# Shaping a helical minibinder against a DUF3558 protein

Our target is a DUF3558 domain-containing protein from Micromonosporaceae: MAAVLLAGSACGSDDGQQPNSAAVWEAPASSAPKASAPARLAKITSACKLLPADVTVKVLGGSANTKLSAEEQPIDETEDRRRYSCAYGRDGQEALSFIVQVNPDRADTARESIDAIASGSGAKTTRIKDLGTDAVTYESDGARVLAVVVPYEKELRLLVLTGPAIVPQSKLTELAQHVVRQI

We start from this 67-residue minibinder: NRYRRILRRFVRRFLIIADISYGRMDDEMKEVFREMKELFEEDDPDTDEELAELAYRFARLSARRNQ

Co-folded model of the target and the binder:
């Protein structure tokens, strides 16, 4: 099978993180607050609890008097993943959505997952540094999407924020950061 | 009409989100916002192009202020 050699099965790709996997975990360099996110894996029970309407209003520039509903959607669960969704809007009309998806035993697929989202978008994508392990944003059909992957030892957590393109990337990033600190 | 449904869903979402920051709009943005809301509520296909142009104009004004 010539493809074995042509696949560069070993050579071209060092899988950027693999040579440094121990270092990545040893020090998410960081002086980053290691304990905040990973100290104990927070159990996810609700998307709306992770990103409440009042936080969303504040980030988007509203006040305490600004109305925005947050409606928890039915949990969508299969054998392979569990998805929580919150819809934000007014009078039953959704304007912004937030999804948290949990994939057990998929921790090692974080890069593949974000790459698939980027390539499947059909749009020009931007990677965002320092947001989860990897994050991508893009604009398509008047919407802006921000996806963030956060791998843990035994599961992958994927966040997806979707709203009208008028929402700046920086505001979606702020919303995502609020969620990442809790999961 | 599929295109019309897409436009109206977009504008509805747009108006809800933009209204969140209403107090931060300048007068020009408020006027465009008011016109968009008026045309959206009229729900007249003959004004769909104007509605889309207003949304585009609002987005440009918003981006200018955020720079």

Let's walk across the site. The binder's first helix lies along a nonpolar stretch of the target that includes A95, P164 and I166, and reaches a patch formed by V57, L60, T66 and L68. Alongside runs a polar strand edge, with the target's R90, Q93 and E94. The binder's third helix also comes up against I166.

Every structure and every shift in binding here comes from computation, with nothing measured at the bench. Each design makes one edit to the parent sequence, meaning the best one so far.

## The middle of the first helix

We begin with I17V, and predicted binding is essentially unchanged. The binder's I17 rests against A95, P164 and I166 of the target. Valine, one carbon smaller, keeps P164 and I166 and trades A95 for L96, while the binder's S21 settles against the target's G61. Either branched side chain seems to serve, and we stay with isoleucine.

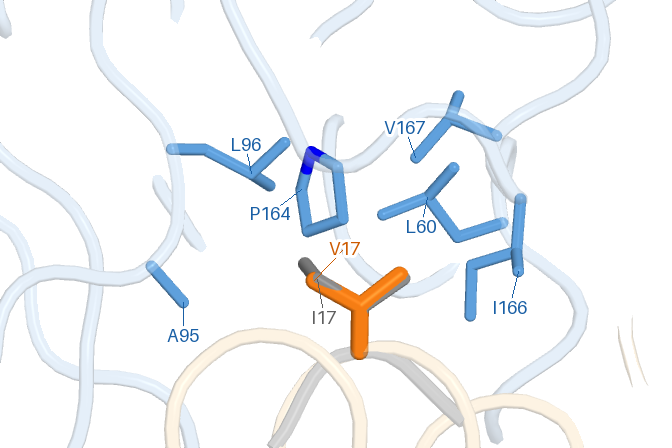
I17V among the target's A95, L96, P164 and I166, with the old side chain in gray, the new one in orange and target residues in blue. Here and below, any dashes link polar atoms that lie close in one sampled model; some don't hold up in repeat predictions, and the text doesn't count them.

Next comes D19P, which is predicted to bind far more weakly. The binder's D19 forms a salt bridge with the target's R90, and with proline the model finds no convincing way to seat the binder. Proline both removes the charge and tends to break helices, so this design cannot separate the two effects.

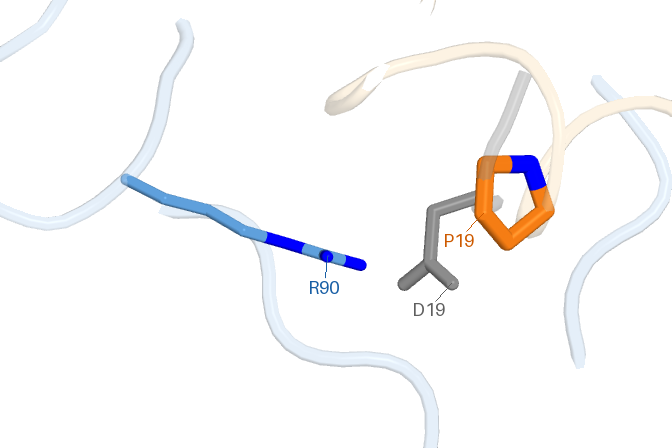
D19P laid onto the parent's position, near the target's R90.

With S21Y, the design comes out behind in the prediction. The binder's small serine only grazes L60 and G61 of the target. Tyrosine reaches the target's I166 instead, the binder shifts, and its I17 meets the target's V167. Perhaps the rigid ring fits only by moving the helix out of a better position.

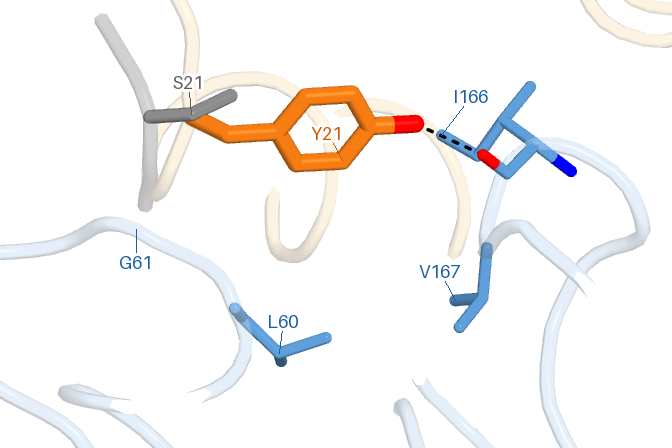
S21Y with the target's L60, G61, I166 and V167.

## The loops at I166 and G142

Over on the third helix we try S62N, and predicted binding is improved. Serine hardly reaches the target's I166, whereas asparagine makes a hydrogen bond to its backbone. The longer side chain probably bridges a gap, finding a polar partner on an otherwise nonpolar residue. N62 joins the parent sequence.

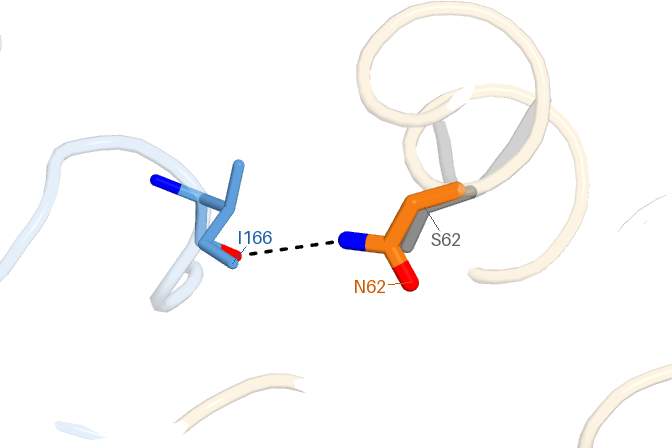
S62N beside the target's I166.

Back on the first helix, F14H is computed to be unfavorable. Phenylalanine lies against the target's I166, and histidine touches both I166 and P164. The binder also shifts, bringing its F10, I16 and I17 against the target's G142, Q93 and V167, respectively. Despite those added contacts, a more polar ring seems a poor match for this greasy surface.

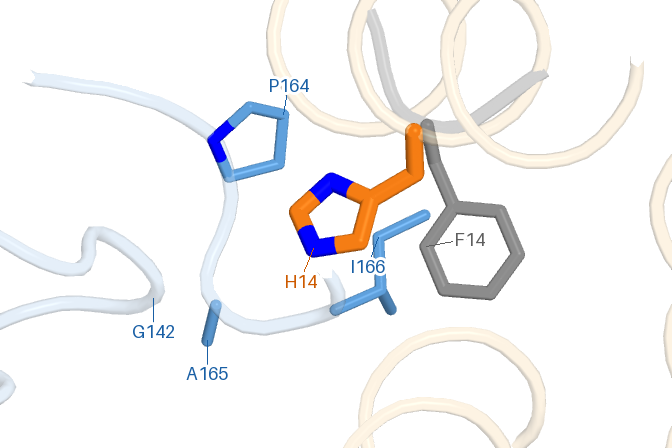
F14H with the target's G142, P164, A165 and I166.

A turn earlier, F10P leaves the design less likely to bind, by the model. In the parent, F10 just brushes the target's G142, and proline makes no lasting contact. So little is lost at the interface that I suspect the cost lies in disturbing the helix.

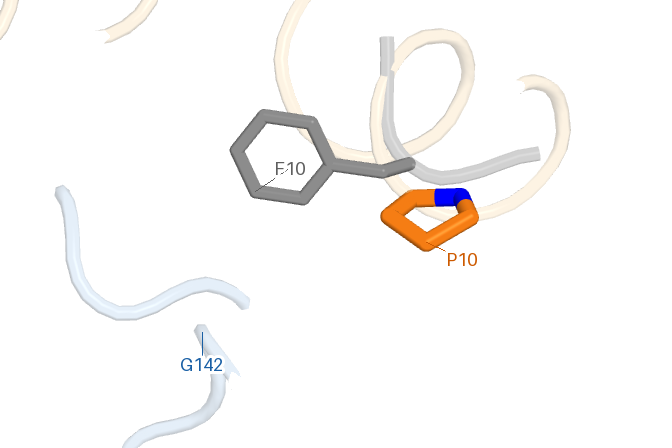
F10P near the target's G142.

## The strand edge from R90 to A95

Now take R13L: predicted binding is sharply reduced. The binder's R13 lies on the target's A95 and donates a hydrogen bond to the backbone of E94. With leucine, the binder cannot be placed reliably. A shorter, branched, uncharged side chain apparently does not suit this spot beside an acidic residue.

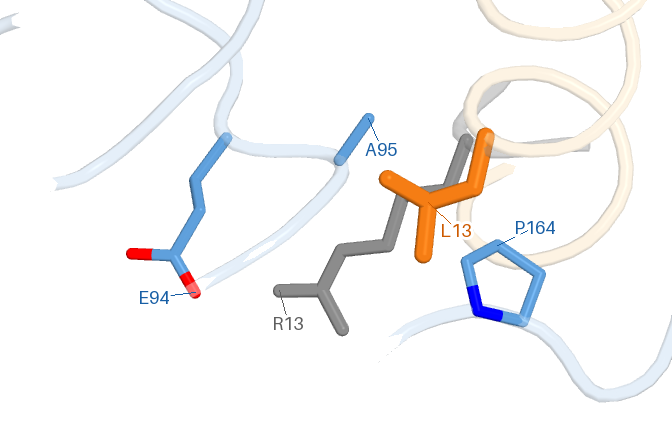
R13L superimposed on the parent's position, with the target's E94, A95 and P164.

At the same position, R13K comes out ahead in the prediction. Lysine gives up the hydrogen bond and lies along the target's E94 and A95. Elsewhere, the binder's F10 closes onto the target's G142, while its I20 loses a backbone hydrogen bond to the target's G62. Taken with leucine, this suggests that a long, positive side chain matters more than arginine's particular bond. We carry K13 forward with N62.

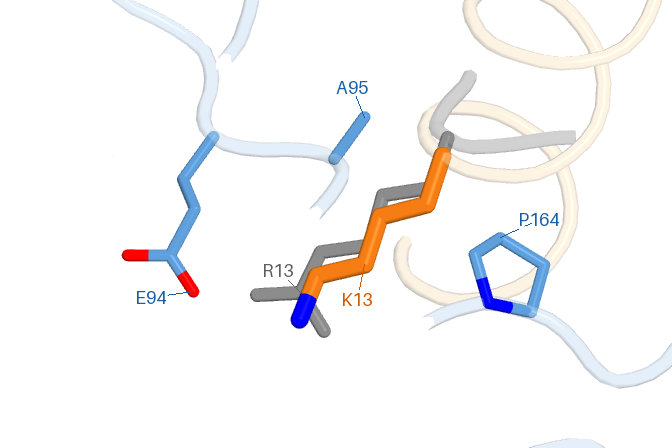
R13K with the target's E94, A95 and P164.

The next design, D19N, is predicted to bind much more weakly. Aspartate both leans on the target's R90 and pairs with its charge. Asparagine has nearly the same shape but is neutral, and it holds no stable contact with the target. A new contact between the binder's I16 and the target's G89 does not compensate, which points to the charge as the important feature.

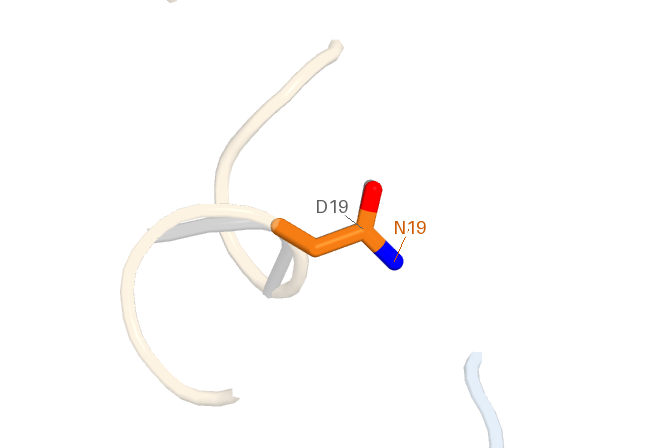
D19N, with the parent binder laid onto the new position and no target residue near enough to draw.

What about D19A? It falls far behind in the prediction. Alanine scarcely reaches the target's R90, and the salt bridge is gone. Because alanine is very comfortable in a helix, a damaged fold is an unlikely explanation. Proline, asparagine and alanine all lack the negative charge, and that is probably their shared problem. D19 stays.

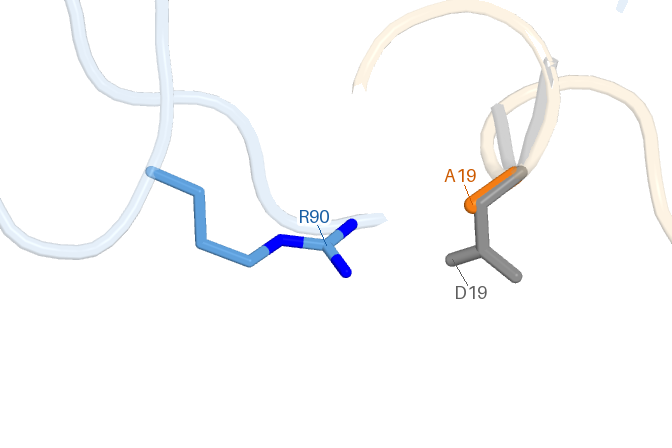
D19A opposite the target's R90.

## The surface between L60 and I166

One residue along, I20M is computed to be strongly unfavorable. The binder's I20 nestles among the target's V57, L60, T66 and L68, and with methionine no dependable arrangement of the complex emerges. Both side chains are nonpolar, so the patch appears to care about shape, preferring compact, branched isoleucine to a longer, flexible chain.

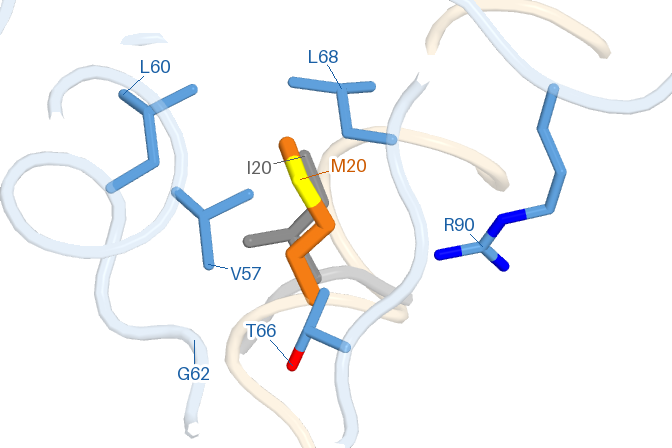
I20M with target residues including V57, L60, T66 and L68.

For A18M, predicted binding is reduced. Alanine and methionine alike only skim the target's I166. Other binder residues actually gain contacts: I17 meets the target's V167, and I20 and S21 form hydrogen bonds to the target's backbone at G62 and L60, respectively. The contacts don't explain this result, and we keep alanine.

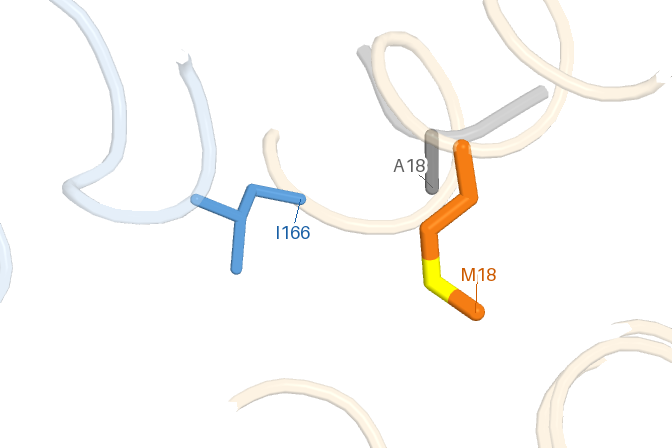
A18M near the target's I166.

Then S21L leaves predicted binding about where it was. Where serine makes glancing contact with the target's L60 and G61, leucine rests on L60, I166 and P168. The binder's K13 and I17 also pick up the target's Q93 and V167, but its D19 no longer sits as closely against R90. The gains and the loss may cancel. Leucine seems easier to accommodate than tyrosine, though the parent sequence retains serine.

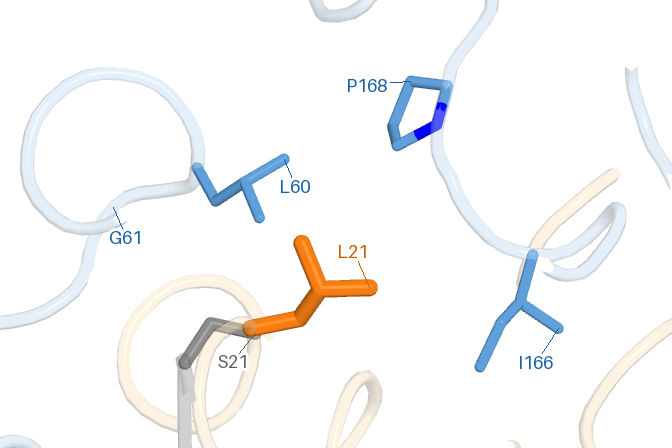
S21L among the target's L60, G61, I166 and P168.

## The flanks of the first helix

With F14M, the design is predicted to bind more tightly. Methionine covers the target's I166, as phenylalanine does, and the binder's I16 gains contact with the target's G89. Recall histidine at this position: together, the results suggest that it needs nonpolar character, and that a flexible chain fits better than a ring. M14 enters the parent sequence.

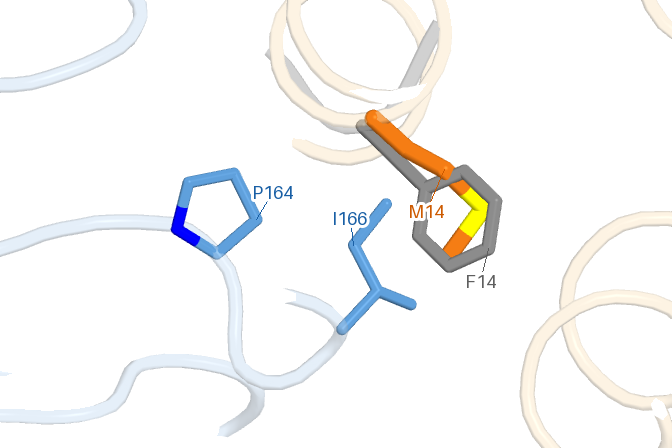
F14M beside the target's P164 and I166.

On the other flank, R12L makes binding less likely, by the model. Arginine lies against the target's Q93 and forms a hydrogen bond with it, while leucine keeps the contact without the bond. The binder's I20 regains its backbone bond to the target's G62, but F10 and I16 lose the target's G142 and G89. The missing polar interaction is a plausible cause, and R12 remains.

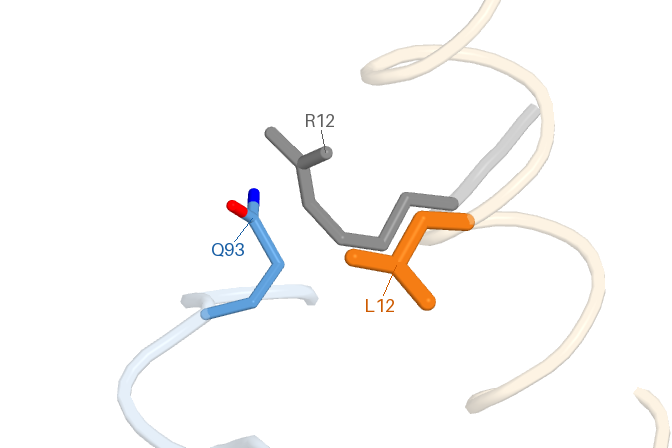
R12L beside the target's Q93.

## The interface as a whole

The best design therefore carries S62N, R13K and F14M: NRYRRILRRFVRKMLIIADISYGRMDDEMKEVFREMKELFEEDDPDTDEELAELAYRFARLNARRNQ

It comes out far ahead of the start in the prediction, and its interface is modelled with confidence.

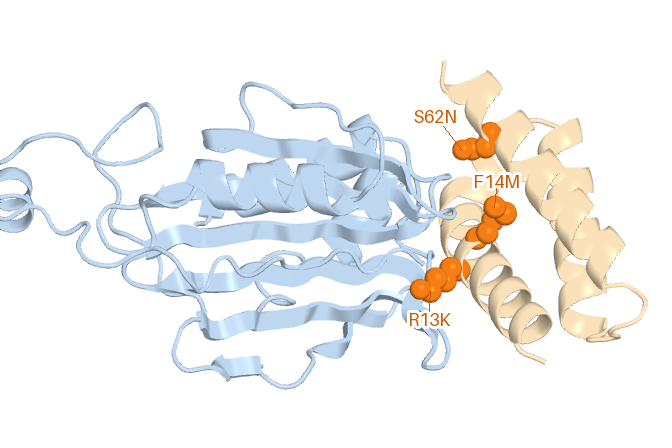
The final complex, with the target in pale blue, the binder in pale orange and the side chains changed by R13K, F14M and S62N as orange spheres.

So what does this target want from a binder? The predictions favor a first helix with a well-fitted nonpolar face: isoleucine at position 20 for the patch around the target's L60, isoleucine or valine at 17 against P164 and I166, and methionine at 14 over I166. From the third helix, they favor asparagine at 62, reaching the backbone of that same I166.

Along the strand edge, they favor negatively charged aspartate at binder position 19 for the target's R90, a positive side chain at 13, preferably lysine, beside E94, and arginine at 12 to bond with Q93.

Above all, the predictions warn against removing the charge at binder positions 19 or 13, and against methionine at 20. They also disfavor proline in the first helix, histidine at 14, leucine at 12, methionine at 18 and tyrosine at 21, even where such an edit brings extra contacts.